Q: Which surface of the target, an FAD-dependent oxidoreductase from the Parcubacteria group, does this 79-residue minibinder cover?

Target sequence: MPHYTFALKEKKEVARETMAFVFEYGNQEFSFRPGQFVDVTLENPKYKDDQGITRAFSIASSPLDNYLMVATRLTDSAMKKSLAELELGRLVHVDGPLGSFKLHTDKSVPAVMLTGGIGITPFRSIVKDATEQNSEQKLLLIYSNRAPEDAAFVADLEEWRAYNANFNFVTRWTKEDGRIDEKFLKQHIKNLAAPIYYVAGPPGMVAGTTQLLIEIGVKEDNIRFEEFAGY

Starting binder: MTDEEIEQELMTVIRELERILKSLKRVPDDPEMRFFDIIQFRQVKKRFAKVKPMASNPEHLEMVREIEELMEQIRELIK

Structure prediction before any mutation:
């Protein structure tokens, strides 16, 4: 498996308790497909605990970007604290790309992407790449968060919706309106049998959303998923 | 597919099976998670079936053996 060492170029808060980290490739070439992830291992982390110094992060940048972006919710784990305090210019070890999570190849079949929280990261990569490639594939993102301040990258999504007539997204604020339900799906998806569905996020969210899709008649073979660990 | 691409696909299958196995052991009495783990396992099996015939070098074949052991362990837990 390929191994890289990249320098931290930028870090920024992108939602409540959520940071994005931008790493430079330097003179190295790194190739990936949208939806893939990497393992990031810290070099000499400031903090240590029993949960290790390596985490898997879905790639949030596009393959055409000259940098690697990941984003994560900040937690009290030593790895997450050390990453949040990592000085610009410091190196991290990156192994990958890995993962089977990607858009289907038949562009005549629409994609519906369902996510919340940091589960947005593989979809950010997918949507940015599709927009840059002038893809004609129909893409709908259903982006569920507790409140607007929890939703990373909404400004980017708005920009890409304006550029890309084949991309649309809708938000669901669960504090106010509750979880995604059958009524909401039918409001935004004209033919539930037509798309392939992509679900990414915490295990409970992925399991619940997958169960909902099957209950309303979506075929299991038309559902793809990726779960994220919370630590 | 190149040897490196085959290796990456095999490693991805291993990672997915390890995640499924860990989930089944950690939350054995959660019907929603168990249902999801079974669906995920079926999809990973399909992806493995596509890449397995491409495995030819000793490193690939060792990964295939590891995958089959993981699949057996998962199968025992979902019986």
């Amino acid at each position: 498996m390929p191994h890289y060492t990249f320098a931290l170029k930028e870090k920024k808060e992108v939602a409540r308790e959520t940071m994005a980290f931008v790493f430079e490739y330097g003179n190295q070439e790194f190739s990936f497909r949208p939806g893939q992830f990497v393992d990031v291992t810290l070099e000499n982390p400031k903090y240590k605990d029993d949960q290790g110094i390596t985490r898997a992060f879905s790639i949030a940048s596009s393959p055409l970007d000259n940098y690697l972006m990941v984003a994560t919710r900040l937690t009290d784990s030593a790895m997450k604290k050390s990453l949040a305090e990592l000085e610009l210019g410091r190196l991290v070890h990156v192994d990958g790309p890995l993962g089977s999570f990607k858009l289907h190849t038949d562009k005549s079949v629409p994609a519906v992407m369902l996510t919340g929280g940091i589960g947005i990261t593989p979809f950010r990569s997918i949507v940015k790449d599709a927009t840059e490639q002038n893809s004609e594939q129909k893409l709908l993102l259903i982006y569920s968060n507790r409140a607007p301040e929890d939703a990373a990258f909404v400004a980017d999504l708005e920009e890409w919706r304006a550029y890309n007539a084949n991309f649309n997204f809708v938000t669901r604020w669960t504090k106010e309106d509750g979880r995604i339900d059958e009524k909401f799906l039918k409001q935004h998806i004209k033919n539930l049998a037509a798309p392939i569905y992509y679900v990414a996020g915490p295990p409970g969210m992925v399991a619940g959303t997958t169960q909902l899709l099957i209950e309303i008649g979506v075929k299991e073979d038309n559902i793809r998923f990726e779960e994220f660990a919370g630590y | 597919m190149t040897d490196e691409e085959i290796e990456q696909e095999l490693m991805t299958v291993i990672r997915e099976l390890e995640r499924i196995l860990k989930s089944l052991k950690r939350v054995p009495d959660d019907p929603e998670m168990r249902f999801f783990d079974i669906i995920q396992f079926r999809q990973v099996k399909k992806r493995f079936a596509k890449v397995k015939p491409m495995a030819s070098n000793p490193e690939h074949l060792e990964m295939v053996r590891e995958i089959e052991e993981l699949m057996e362990q998962i199968r025992e837990l979902i019986k």

A: The binder's first helix lies along the target's loop at Gly99 and Ser100 and reaches Phe37 and Asp39. Its second covers the target helix around Ala207 and the strand carrying Phe225. All structures and outcomes here are computed and would need experimental confirmation.

Q: Taking this design as the baseline, how do the binder mutations Glu16→Asp, Glu32→Asp and Phe36→Arg alter the interaction?

A: They are predicted to diminish it, so the baseline stays. Glu16 hydrogen-bonds to target Ser100, Glu32 rests against target Ala207 and Gly208, and Phe36 sits among target Val206, Ala207, Thr210 and Phe225. The variant has no reliable pose, but a charged arginine in that largely nonpolar site is a plausible cause.

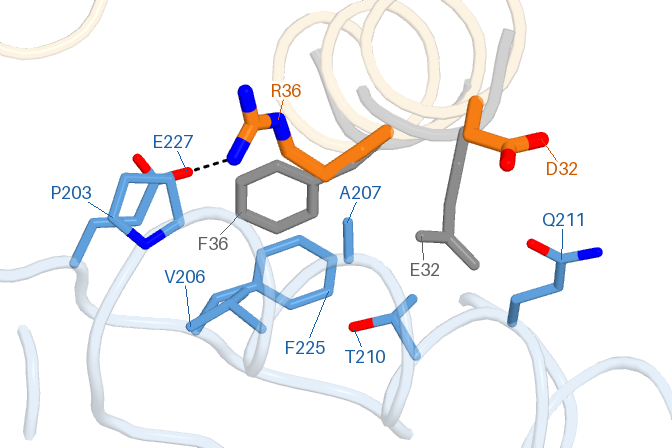
Phe36→Arg and Glu32→Asp near target Val206, Ala207 and Phe225, with old side chains gray, new ones orange and target residues blue. The close-ups each come from a single predicted structure, whose polar contacts are dashed; the text goes by what most predictions agree on, which may be fewer bonds.

Q: Where does Glu32→Tyr stand relative to the baseline?

A: About level in predicted binding, and it is not kept. This second-helix position trades target Ala207 and Gly208 for Gln211, suggesting that it tolerates quite different side chains.

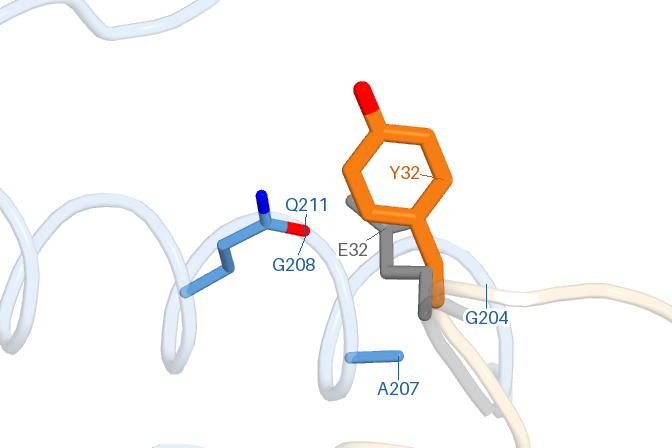
Glu32→Tyr beside target Ala207, Gly208 and Gln211.

Q: Would you expect Glu4→Asp, Gln40→Val and Arg42→Ser to loosen the hold?

A: Yes, the modelled hold loosens, and the variant is dropped. The binder adopts a different pose. Position 4 loses its faint touch on target Pro2, position 40 moves from target Phe225 to Phe37, and Ser42 only grazes target Glu226, where arginine formed a salt bridge with Glu220. Losing that charge pair may contribute.

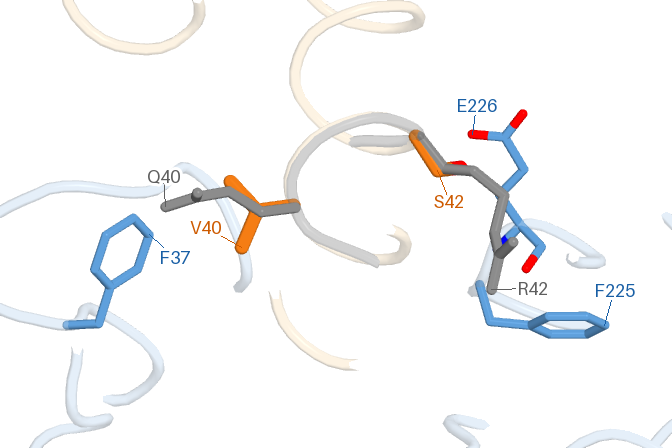
Gln40→Val and Arg42→Ser with target Phe37, Phe225 and Glu226, the old binder overlaid on the new pose.

Q: What does Glu4→Leu do to the interaction?

A: It greatly enhances the predicted interaction, and this variant becomes the baseline. Near the start of the first helix, leucine settles against target Pro2, which glutamate only brushed. A nonpolar side chain probably suits the proline ring better. Binder Gln8 also gains a hydrogen bond to the backbone of target Pro97.

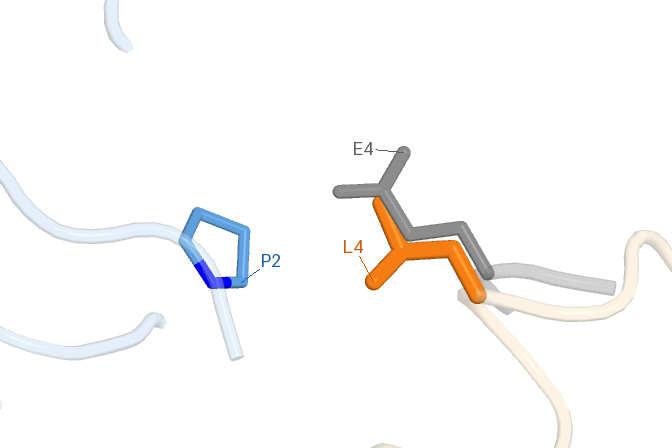
Glu4→Leu next to target Pro2.

Q: How does a variant with Phe35→Leu and Arg42→Ser compare?

A: It falls far behind in predicted binding and is discarded. Phe35 lies against target Gln211 and Ile214, while Arg42 pairs with target Glu220. No dependable pose emerges, so the smaller hydrophobic side chain and the missing charge are both suspects.

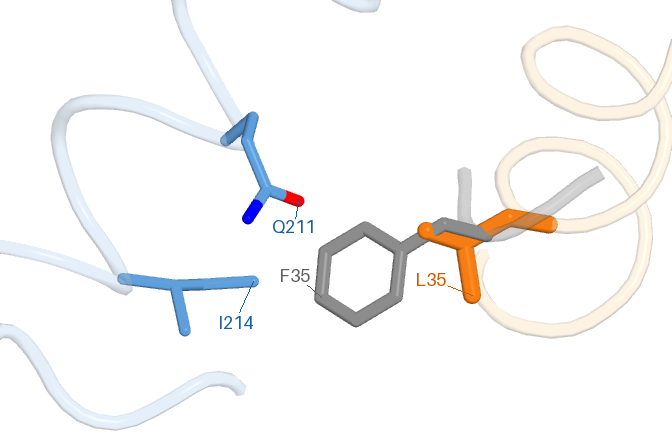
Phe35→Leu beside target Gln211 and Ile214.

Q: Would Gln8→Asn, Met11→Ala and Arg42→Glu loosen the hold?

A: Yes, greatly by prediction, so the baseline stands. Gln8 bonds to the backbone of target Pro97, and Met11 touches target Met1 and Leu98. The variant cannot be placed with confidence, but shorter side chains may fall short of these partners, and Glu42 could repel target Glu220.

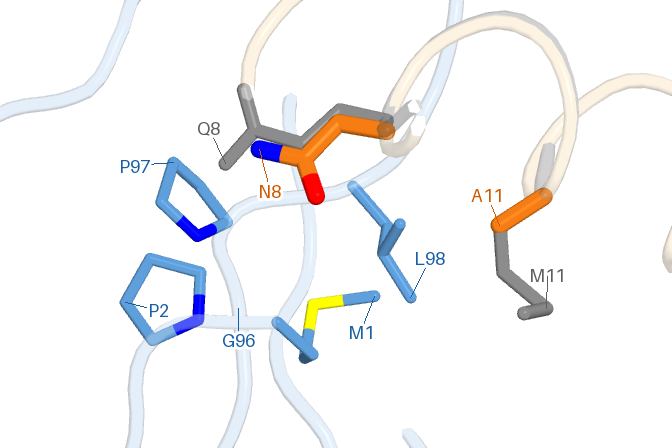
Gln8→Asn and Met11→Ala near target Met1, Pro97 and Leu98, the variant overlaid on the earlier pose.

Q: How does Phe36→Gly alter the interaction?

A: The computed interaction is much diminished, and the mutation is dropped. The ring's contacts with target Val206, Ala207, Thr210 and Phe225 vanish, and binder Arg15 leaves target Phe37. A new hydrogen bond from binder Gln40 to target Glu227 does not compensate. Glycine probably leaves a hollow and may also destabilize the helix.

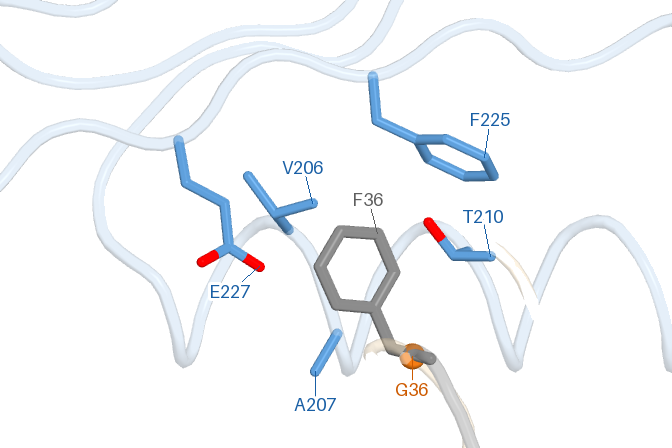
Phe36→Gly among target Val206, Ala207, Thr210 and Phe225.

Q: Where do Arg15→Val, Phe35→Ile and Gln40→Leu leave the binder?

A: Far behind the baseline in predicted binding, so none is kept. Val15 still meets target Phe37 but cannot form arginine's salt bridge to Asp39. Ile35 loses target Gln211 and Ile214, and Leu40 has only a glancing contact with target Phe225. The Gln8 hydrogen bond and binder Arg19's salt bridge to target Glu227 also go, spreading the losses over both helices.

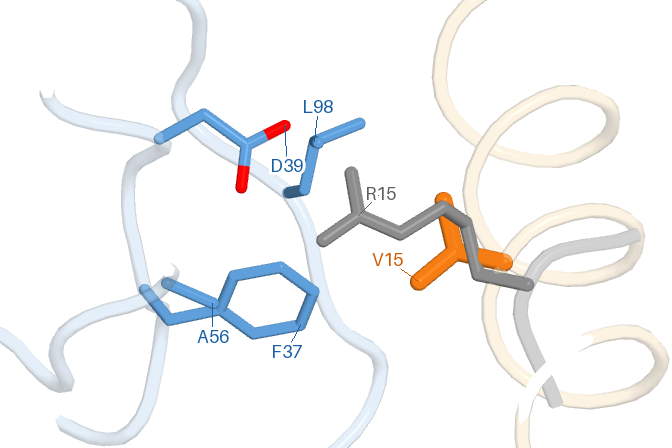
Arg15→Val beside target Phe37 and Asp39.

Q: Would you expect a looser hold with Glu9→His and Gln43→Pro?

A: Yes, a far looser one is predicted, and the baseline is retained. Glu9 merely skims target Ser100, but Gln43 hydrogen-bonds to the backbone of target Glu220 and Ile223 and leans on Phe225. The new pose is uncertain. Proline cannot donate those bonds and tends to disrupt helices, making it the likelier cause.

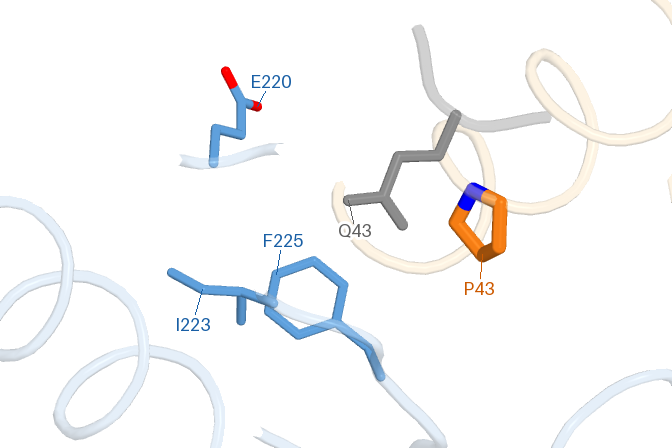
Gln43→Pro near target Glu220, Ile223 and Phe225.

Q: What is the effect of Val27→Tyr, Glu32→Val and Phe36→Tyr?

A: The predicted interaction is enhanced, and all three enter the baseline. Tyr36 keeps a ring against target Val206, Ala207 and Phe225 and adds a hydrogen bond to Glu227, which its hydroxyl makes possible. Val32 keeps target Ala207 and swaps Gly208 for Gln211. Position 27, in a loop, has no lasting target contact before or after. The new bond may help, but no mutation is isolated.

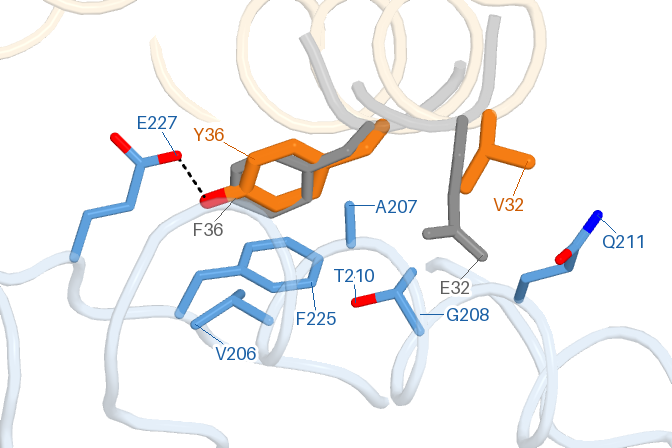
Phe36→Tyr and Glu32→Val with target Ala207, Gln211, Phe225 and Glu227.

Q: Where does a variant with Gln8→Ala and Thr12→Leu stand?

A: Far behind in computed binding, and it is set aside. Ala8 loses target Pro2 and the backbone bond to Pro97. Leu12 touches target Phe37 and Gly99 but lacks threonine's hydrogen bond to the Gly99 backbone. Binder Leu4, Glu7 and Glu9 also lose their respective target partners, Pro2, Met1 and Arg33, suggesting that the backbone bonds help seat the first helix.

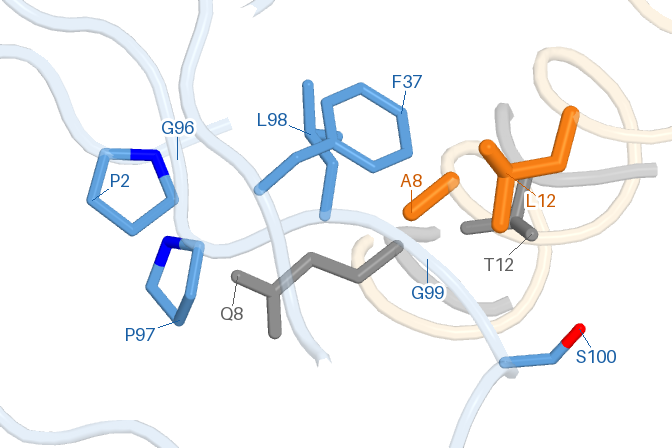
Thr12→Leu and Gln8→Ala along target Pro97, Gly99 and Ser100.

Q: Would Leu4→Ile, Glu16→Asp and Val32→Ala loosen the hold?

A: No, the expected hold is about the same, and the baseline stays. Ile4 still meets target Pro2. Asp16 loses the hydrogen bond to target Ser100, and Ala32 scarcely reaches target Ala207 and Gln211. Those contacts seem dispensable here, although binder Gln8's new contact with target Met1 may offset some loss.

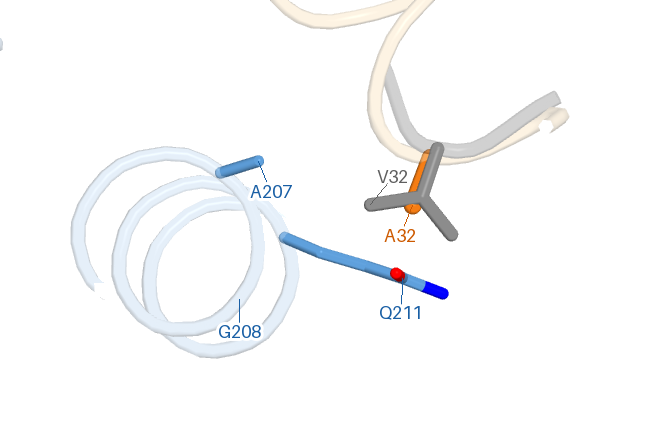
Val32→Ala beside target Ala207 and Gln211.

Q: How do Glu7→Gly, Met33→Leu and Ile39→Val alter the interaction?

A: They sharply diminish it in the prediction and are not carried forward. Gly7 loses the hydrogen bond to the backbone of target Met1, and Leu33 retains little of methionine's contact with target Pro203 and Ala207. Val39 keeps target Glu220 and Phe225. Reduced reach or a glycine-weakened helix could be responsible.

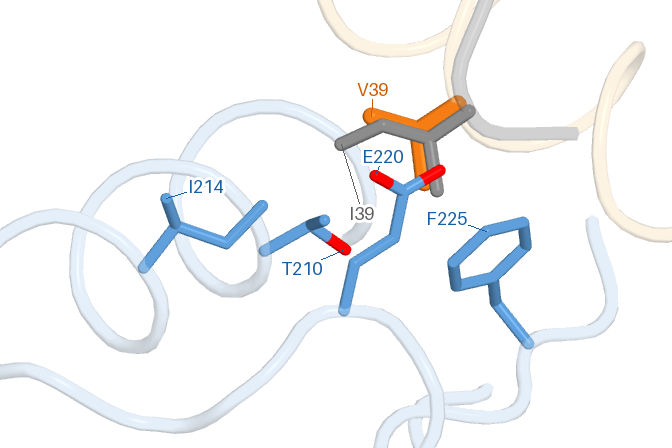
Ile39→Val near target Ile214, Glu220 and Phe225.

Q: How do Asp37→Tyr and Gln40→Asn compare with the baseline?

A: They come out ahead in predicted binding and form the new baseline. Asp37 has no stable target contact, whereas Tyr37 lies against target Glu227 and hydrogen-bonds to it. Asn40 keeps target Phe225. Adding a donor and removing a negative charge near Glu227 plausibly helps, though the two mutations are not separated.

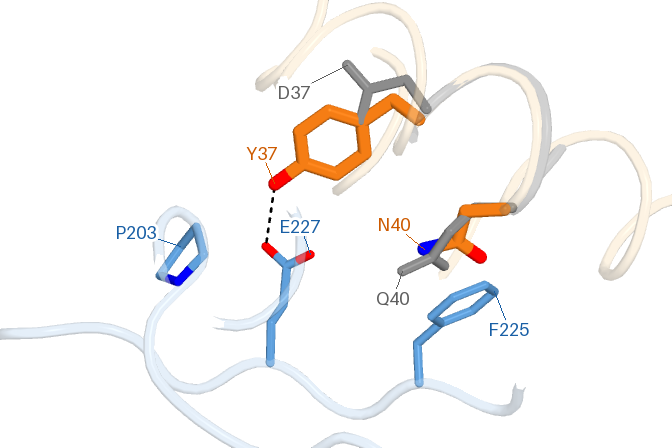
Gln40→Asn and Asp37→Tyr with target Phe225 and Glu227.

Q: Would you expect Ile39→His to loosen the hold?

A: Yes, the predicted hold is much looser, so isoleucine stays. Histidine meets the same target residues, Glu220 and Phe225, while binder Tyr36 loses a contact with target Thr210. The contacts hardly explain so large a drop, though a flat, polar ring may fit this spot poorly.

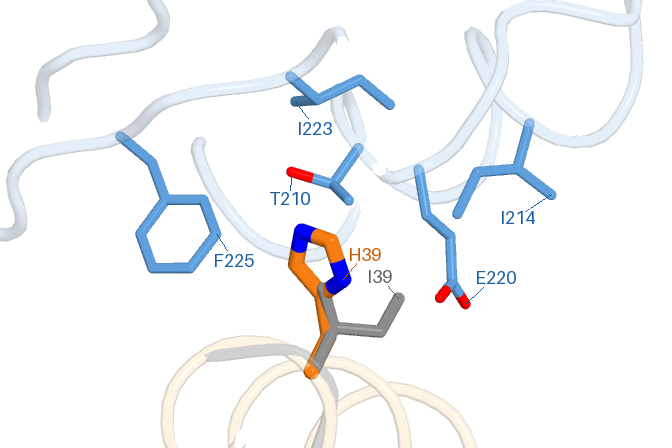
Ile39→His among target Thr210, Glu220 and Phe225.

Q: Which design is best overall?

A: The one carrying Glu4→Leu, Val27→Tyr, Glu32→Val, Phe36→Tyr, Asp37→Tyr and Gln40→Asn. It is predicted to bind far better than the start, with a confidently modelled interface.

Final binder: MTDLEIEQELMTVIRELERILKSLKRYPDDPVMRFYYIINFRQVKKRFAKVKPMASNPEHLEMVREIEELMEQIRELIK

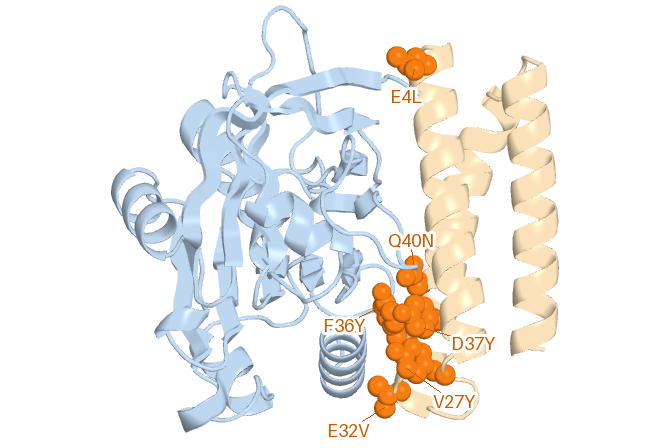
The final complex, with the target pale blue, the binder pale orange and side chains that differ from the start as orange spheres.

Q: What does this target want from a binder?

A: The clearest preferences in the predictions, backed by single mutations, are a nonpolar side chain at binder position 4 against target Pro2, an aromatic ring at 36 near target Val206 and Phe225, and isoleucine over histidine at 39. Position 32 is permissive.

Combined mutations give less certain support to the rest. They favor tyrosines at binder positions 36 and 37 that bond to target Glu227, and keeping Met11, Met33 and Phe35 for nonpolar contact. They also favor binder Glu7, Gln8, Thr12 and Gln43 for hydrogen bonds to the target's backbone, and Arg15 and Arg42 opposite target Asp39 and Glu220. The predictions argue against putting glycine or proline in the contacting helices, placing a charge at 36, or removing the side chains that make those backbone bonds and salt bridges.